The target is a bacterial peroxiredoxin.

Target sequence: MRKKKIIDGNKVSLQGIIVPADWDHKGNVVAYTLSTFDEKEYRIDPESENPSVVKFIGEKVFINGILIKKEHKSYLFVDTIWSF

Starting binder sequence: MSAIERLRERILRLRTAPHEALARGPDRAVRTAEELLRGAERVARESGEEWARIFIRTLRRLLRFLRRVARRARAAQ

Predicted structure:
């Protein structure tokens, strides 16, 4: 597996539930968030929405990832994900 | 399967595939989301389930989206 660029940002470890958070006009999911148990939400970076992440939607997960700032918004790039 | 677990699955399904609910009519989809939100609020208050607090916030976002779709559908008639 090849990466096209190095992800620059702050490494984090977070726990919560990944849930759909936004939809297009046809009702397709266009964004997911990690909603943490301490009531914070992290928008999932679309470039890290691989099948391993999608299969855990709705489950309790532990995530190692990178918080990336894009245009004054923070995105979570998922590096590793486990259900617990 | 318990009633609480069935509610959780209904909420997750609605959020993951709202187009299925919308196919039966946007006004009906709104009413379903309102029912599920009331259920999640009850679970959070009475049972303390961690997922219910998380799902309340995201379900309110979904409800806003469904209401927008319903308004657009009425304007197009």
């Amino acid at each position: 597996m090849r990466k096209k660029k190095i992800i620059d940002g702050n490494k984090v470890s977070l726990q919560g539930i990944i849930v759909p958070a936004d939809w297009d006009h046809k009702g397709n999911v266009v964004a997911y968030t990690l909603s943490t148990f301490d009531e914070k939400e992290y928008r999932i970076d679309p470039e890290s929405e691989n099948p391993s992440v999608v299969k855990f939607i709705g489950e309790k997960v532990f995530i190692n990832g990178i918080l990336i700032k894009k245009e004054h918004k923070s995105y979570l790039f998922v590096d590793t994900i486990w259900s617990f | 399967m318990s009633a609480i677990e069935r509610l959780r699955e209904r909420i997750l399904r609605l959020r993951t595939a709202p187009h299925e609910a919308l196919a039966r009519g946007p006004d009906r989809a709104v009413r379903t989301a309102e029912e599920l939100l009331r259920g999640a609020e009850r679970v959070a208050r009475e049972s303390g389930e961690e997922w219910a607090r998380i799902f309340i916030r995201t379900l309110r976002r979904l409800l806003r989206f469904l209401r927008r779709v319903a308004r657009r559908a009425r304007a197009a008639q």

Every structure below was computed, as was every verdict on binding drawn from it, and nothing was measured.

## Step 1: Binder position 61

Relative to the starting design, phenylalanine in place of Arg61 made the binder a far poorer predicted partner for the target. From the fourth helix, the arginine had rested against the target's Ala21 and Trp23 and formed a salt bridge with its Glu41. Phenylalanine offered a nonpolar surface but no charge, and the variant could not be placed reliably on the target. The loss of the salt bridge probably mattered, and a rigid ring may also have fitted badly. The starting design remained the running best.

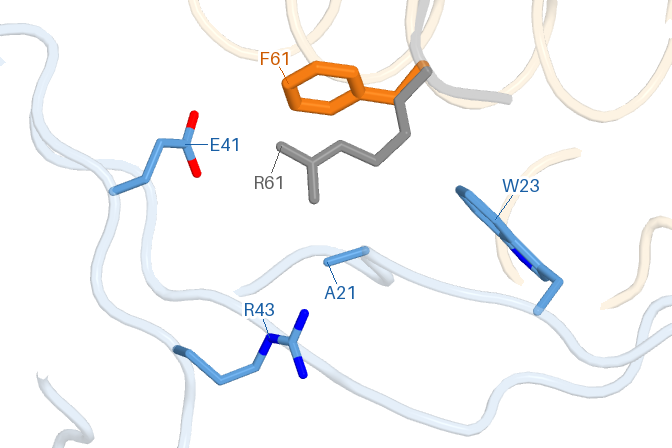
Phenylalanine (new side chain, orange) in place of Arg61 (old side chain, gray), with the target's Ala21, Trp23, Glu41 and Arg43 in blue. Throughout, dashed lines are the polar contacts of just the one model drawn; the discussion ignores those that don't recur across predictions.

## Step 2: Binder positions 18 and 55

Introducing asparagine in place of Pro18 and threonine in place of Phe55 was expected to make binding weaker. Pro18, in the second helix, had lain against the target's Trp23 and Gly27, while Phe55, in the fourth, had touched its Val19. Both swaps exchanged a nonpolar side chain for a more polar one, and no dependable complex emerged. Either or both could have been responsible, and neither was kept.

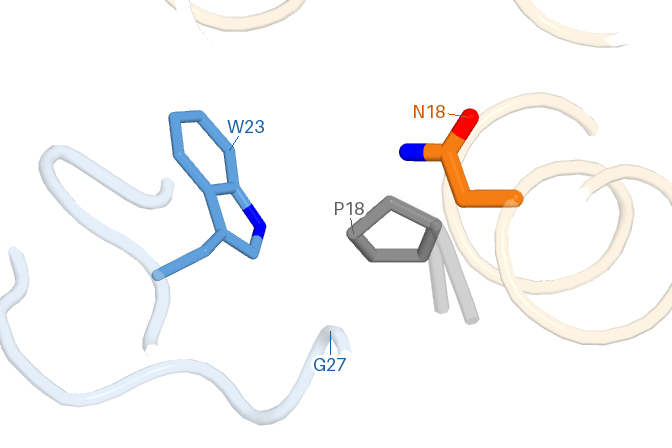
Asparagine in place of Pro18, with the target's Trp23 and Gly27.

## Step 3: Binder position 8

Leucine in place of Arg8 weakened predicted binding. The arginine had reached from the first helix to make a hydrogen bond with the backbone of Gly58, in a target loop. Leucine is shorter and its side chain cannot form hydrogen bonds, which may explain why the variant's position on the target became uncertain. Arg8 stayed.

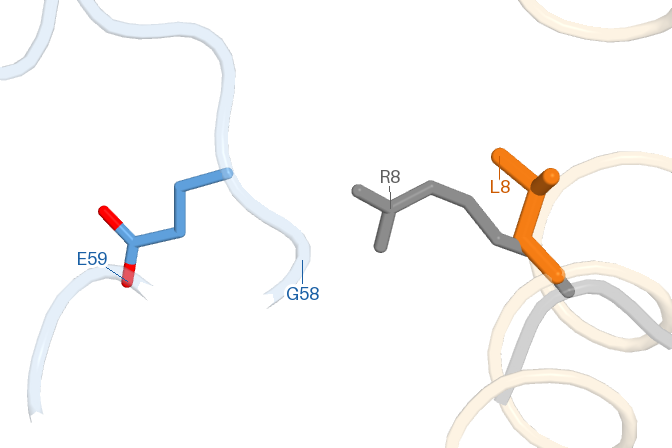
Leucine in place of Arg8, with the target's Gly58 and Glu59.

## Step 4: Binder positions 18 and 51

Compared with the running best, methionine in place of Pro18 and tyrosine in place of Trp51 together gave a poorer binder in the prediction. Trp51, in the fourth helix, had only grazed the target's Ile17, whereas Pro18 had met its Trp23 and Gly27. The variant had no well-defined binding arrangement. This was the second setback involving Pro18, but the accompanying swap again prevented a firm attribution. Both swaps were dropped.

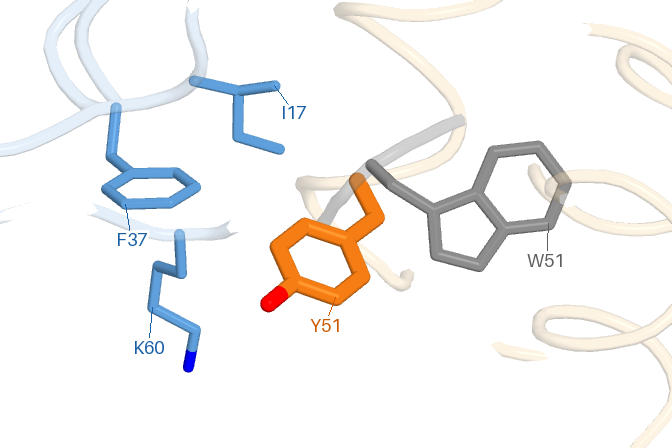
Tyrosine in place of Trp51, with the target's Ile17, Phe37 and Lys60.

## Step 5: Binder position 18

Putting leucine in place of Pro18, with no other swap, was predicted to loosen binding. Leucine still touched the target's Trp23 and Gly27, but the binder's first helix engaged differently. Its Arg8 gained contact and a salt bridge with the target's Glu59, while its Leu12 left the target's Gly58. The binder's Arg15 lost both its contact with the target's Val19 and its backbone hydrogen bond to the target's Trp23.

Proline restricts the backbone as asparagine, methionine and leucine do not, so it may have helped to position the neighboring helix. It was retained.

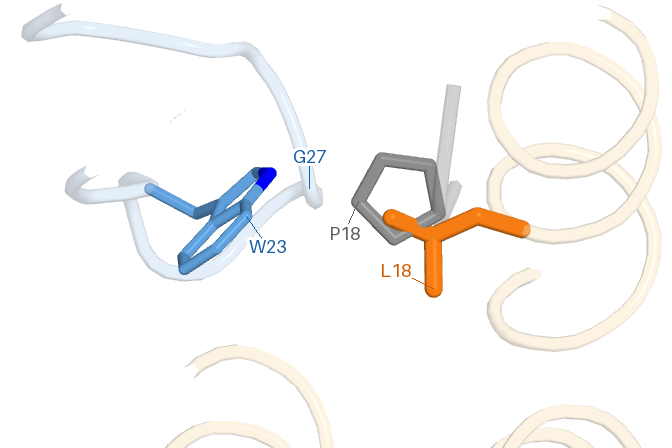
Leucine in place of Pro18, with the target's Trp23 and Gly27.

## Step 6: Binder position 62

Isoleucine in place of Leu62 reduced the computed strength of binding. The leucine, in the fourth helix, had sat against the target's Trp23, and the variant found no convincing fit. The two side chains are equally large and both nonpolar, but isoleucine branches closer to the backbone and is somewhat less suited to a helix. Shape therefore seemed to matter here, and the swap was discarded.

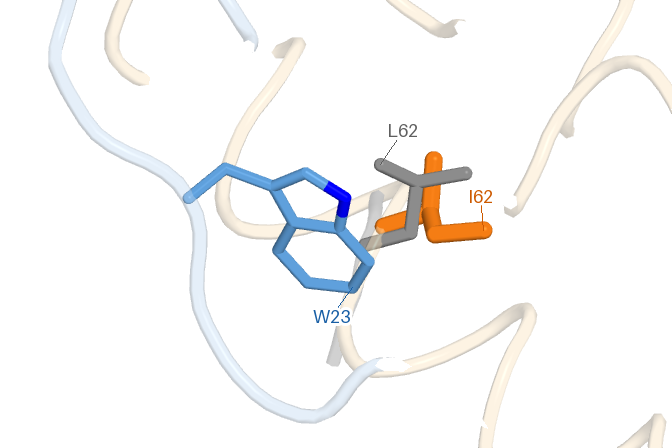
Isoleucine in place of Leu62, with the target's Trp23.

## Step 7: Binder position 62

With histidine in place of Leu62, the design was modelled as a poorer binder than the running best. Histidine preserved the contact with the target's Trp23, but the binder's Arg61 lost touch with the target's Ala21, and its Phe65 with the target's Asp24. A flat, polar ring may have seated this part of the helix less well than leucine had. The running best was still the starting design.

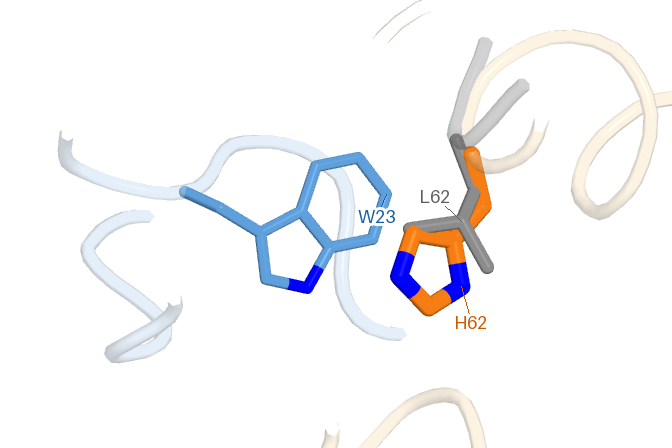
Histidine in place of Leu62, with the target's Trp23.

## Step 8: Binder positions 40 and 49

Adding valine in place of Ala40 and leucine in place of Glu49 was expected to make binding much tighter. Neither position, the first in the third helix and the second in a loop, made steady contact with the target before or after. Elsewhere, the binder's Arg8 exchanged its hydrogen bond to the target's Gly58 backbone for close contact with Gly58 and Glu59 and a salt bridge to the latter. The binder's Leu12 lost the target's Gly58, and its Arg15 lost the target's Val19.

These contacts did not readily explain so large a gain, since similar shifts had accompanied a loss in step 5. The more hydrophobic side chains may have steadied the binder's own fold, but their effects could not be separated. Both were carried forward in the new running best.

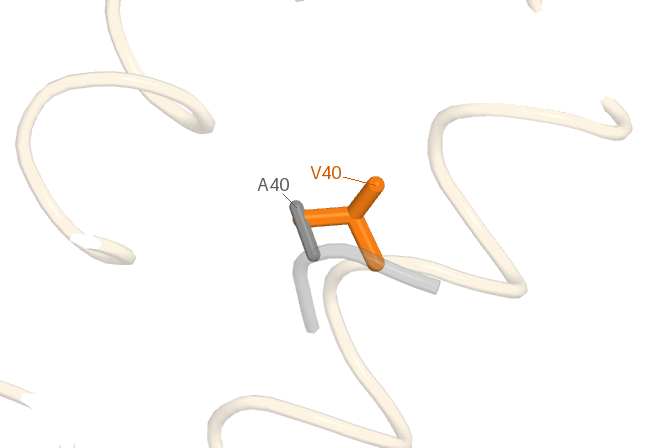
Valine in place of Ala40, with no target residue close enough to be drawn.

## Step 9: Binder position 61

Glutamine in place of Arg61 weakened binding in the prediction. It kept the contact with the target's Ala21, but lost the one with Trp23 and the salt bridge to Glu41. Removing the positive charge also ended a close approach to the target's like-charged Arg43, yet this apparently did not compensate. Together with step 1, the result suggested that the site needed arginine's combination of reach and charge. The swap was not kept.

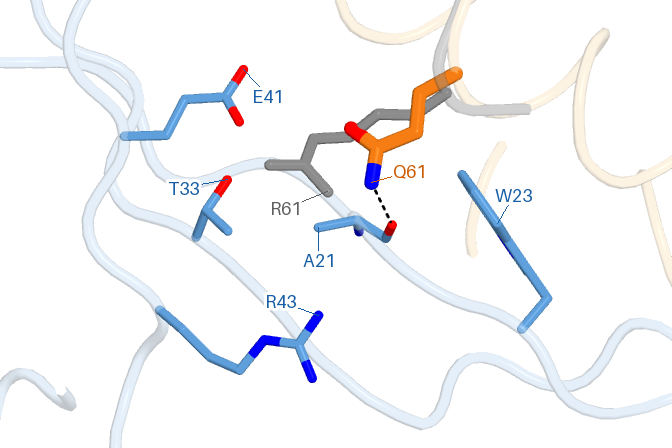
Glutamine in place of Arg61, with the target's Ala21, Trp23, Thr33, Glu41 and Arg43.

## Step 10: Binder positions 8 and 65

Relative to the running best, tryptophan in place of Arg8 and valine in place of Phe65 made a far poorer predicted binder. Arg8 had lain along the target's Gly58 and Glu59, pairing with the glutamate's charge. Phe65, in the fourth helix, had covered the target's Trp23, Asp24 and Gly27. One swap removed a charge and the other a broad ring, and the complex could no longer be modelled with confidence. This step alone could not apportion the loss, and the pair was set aside.

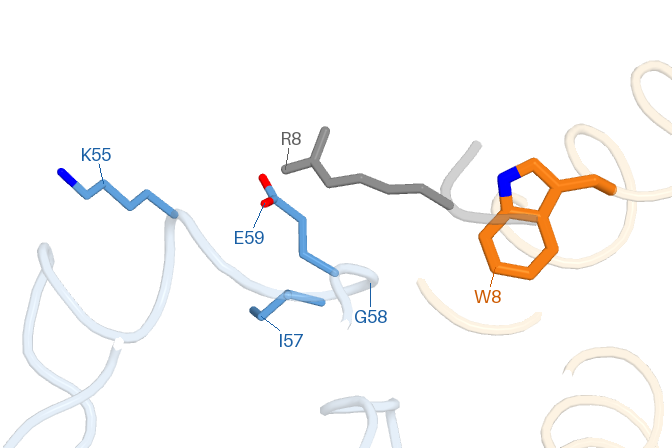
Tryptophan in place of Arg8, with the variant laid onto the earlier design's pose beside the target's Lys55, Ile57, Gly58 and Glu59.

## Step 11: Binder position 8

Introducing histidine in place of Arg8 was predicted to make binding much weaker. No reliable placement on the target remained. Histidine is shorter than arginine and mostly uncharged at neutral pH, so it was unlikely to reproduce the salt bridge with the target's Glu59. Leucine, tryptophan and histidine all lacked a long, flexible side chain with a positive, hydrogen-bonding tip, which this target loop appeared to prefer. Arg8 was again retained.

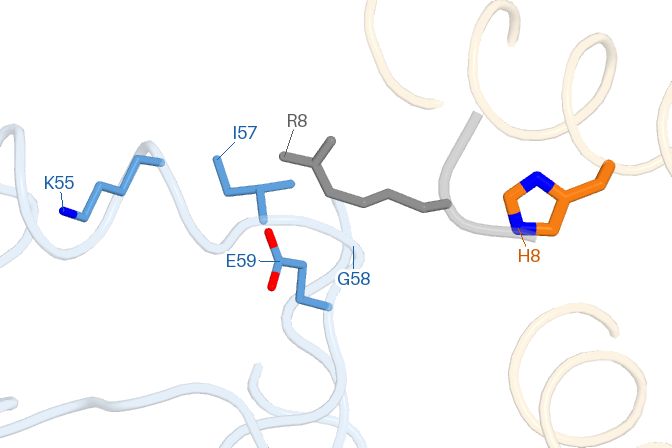
Histidine in place of Arg8, with the variant laid onto the earlier design's pose beside the target's Lys55, Ile57, Gly58 and Glu59.

## Step 12: Binder position 65

Valine in place of Phe65, on its own, strengthened predicted binding. Valine kept the contact with the target's Trp23 while giving up Asp24 and Gly27. New contacts formed between the binder's Leu22 and the target's Lys26, and between the binder's Val69 and the target's His25. The binder's Arg61 left the target's Trp23 and made a hydrogen bond to the backbone of its Pro20. The binder's Arg53 lost a salt bridge to the target's Glu39, and its Arg57 lost a hydrogen bond to the target's Ser35.

The smaller side chain may have let the binder settle against the target loop bearing His25 and Lys26. The result also pointed to tryptophan at position 8 as the likely cause of the loss in step 10. Val65 joined the running best.

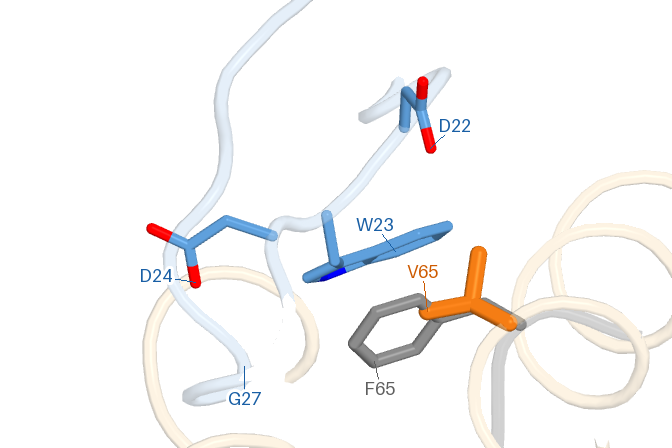
Valine in place of Phe65, with the target's Asp22, Trp23, Asp24 and Gly27.

## Step 13: Binder position 55

Against the running best, tyrosine in place of Phe55 produced a far poorer binder by prediction. Phe55 had no steady target contact in the running best, whereas tyrosine made a hydrogen bond to the backbone of the target's Gly58. The binder's Arg8 traded its close contact with that glycine for a hydrogen bond to the same backbone. The binder's Arg15 gained contact with the target's Val19 and Pro20, while its Ile11 lost the target's Val19 and Gly58.

The added hydroxyl may have disturbed the seating of the first helix, although the contacts did not clearly account for the size of the loss. New hydrogen bonds were no guarantee of improvement, and Phe55 stayed.

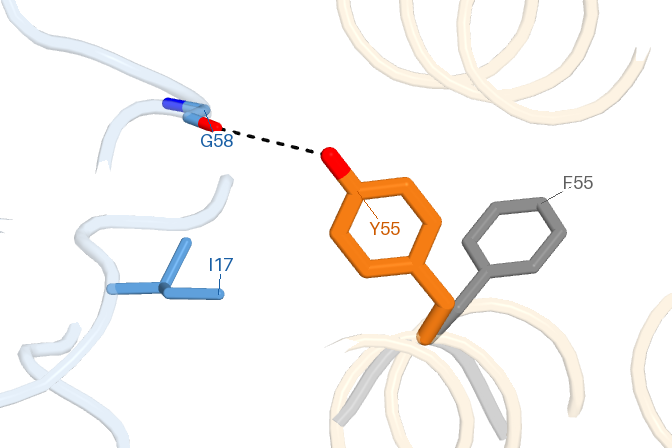
Tyrosine in place of Phe55, with the target's Ile17 and Gly58.

## Step 14: Binder position 19

Putting aspartate in place of His19 was expected to loosen binding greatly. From the second helix, the histidine had made a hydrogen bond to the backbone of the target's Lys26. It had also nestled against the target's Gly27, with a further hydrogen bond joining their backbones. The variant yielded no trustworthy complex. A short, negative side chain probably could not replace the ring's contact and may have been repelled by backbone carbonyl oxygens. The swap was dropped.

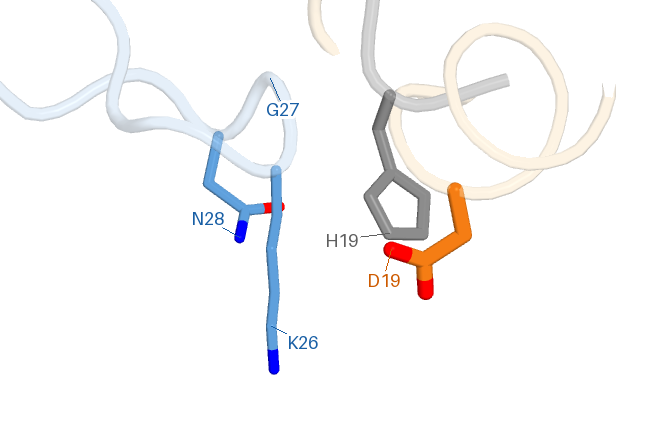
Aspartate in place of His19, with the variant laid onto the earlier design's pose beside the target's Lys26, Gly27 and Asn28.

## Step 15: Binder position 62

Asparagine in place of Leu62 sharply weakened computed binding. It put a polar amide where leucine had met the target's Trp23, and the binder's placement became uncertain. Asparagine branches at the same point as leucine but is polar, while isoleucine had been nonpolar but differently shaped, and histidine had differed in both respects. The position thus appeared to need both of leucine's properties, and the running best was unchanged.

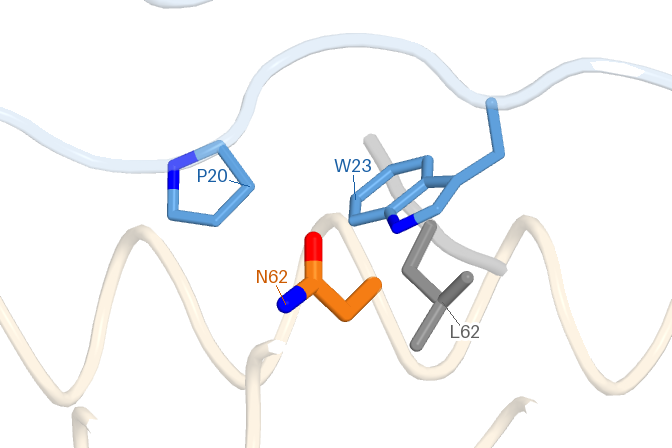
Asparagine in place of Leu62, with the target's Pro20 and Trp23.

## Step 16: Binder position 15

Relative to the running best, methionine in place of Arg15 made the design a better predicted binder. The arginine, in the first helix, had only brushed the target's Pro20, Val29, Tyr32, Val54 and Ile57. Methionine settled against Pro20, and its backbone made a hydrogen bond to the target's Trp23. The binder's Thr16 also reached the target's Pro20, and its Leu12 regained the target's Gly58. The binder's Arg8 moved from close contact with that glycine to a hydrogen bond with its backbone, while the binder's Ile11 lost the target's Val19 and Gly58.

These surroundings were largely nonpolar, so a flexible, uncharged side chain plausibly suited them better than arginine had. Met15 was kept.

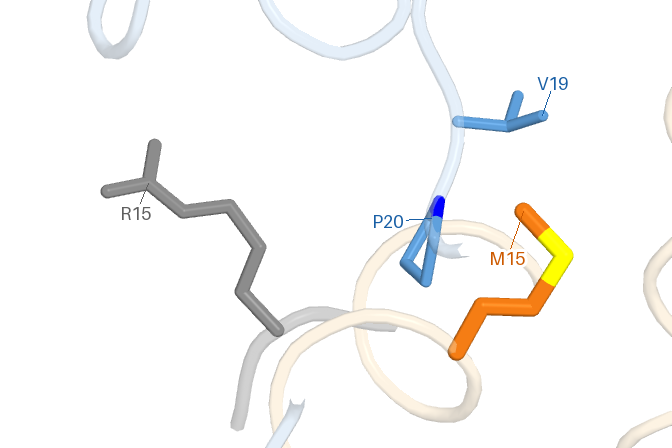
Methionine in place of Arg15, with the old binder laid onto the new pose beside the target's Val19 and Pro20.

## The resulting design

The best design overall carried Met15, Val40, Leu49 and Val65. Its interface was modelled with confidence, and it was predicted to bind far better than the starting design.

Final binder sequence: MSAIERLRERILRLMTAPHEALARGPDRAVRTAEELLRGVERVARESGLEWARIFIRTLRRLLRVLRRVARRARAAQ

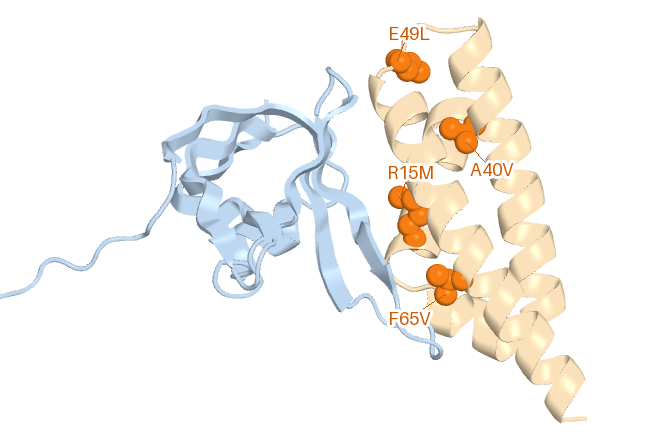
The whole final complex, with the target in pale blue, the binder in pale orange and the side chains that differ from the start as orange spheres.

## What the target wants from a binder

The predictions favored a nonpolar center built around the target's Val19, Pro20 and Trp23. The binder's Pro18, Thr58, Arg61, Leu62 and Val65 gathered around the tryptophan, with rigid proline preferred at position 18, leucine at 62 and compact valine over phenylalanine at 65. Uncharged methionine at binder position 15 suited the target's Pro20. The binder's Ile54 and Phe55 covered the target's Val19, although position 54, like 58, was never varied.

Around that center, the predictions favored particular polar side chains: arginine at binder position 8 for the target's Gly58 and Glu59, histidine at 19 for the loop around its Gly27, and arginine at 61 for its Glu41, which the binder's untested Arg57 also engaged. Away from the interface, Val40 and Leu49 were favored as a pair, for reasons the contacts left open.

The changes to avoid, on these predictions, were removing the charge at binder position 8 or 61, replacing Pro18, altering the shape or polarity of Leu62, adding a hydroxyl to Phe55 and placing aspartate at position 19.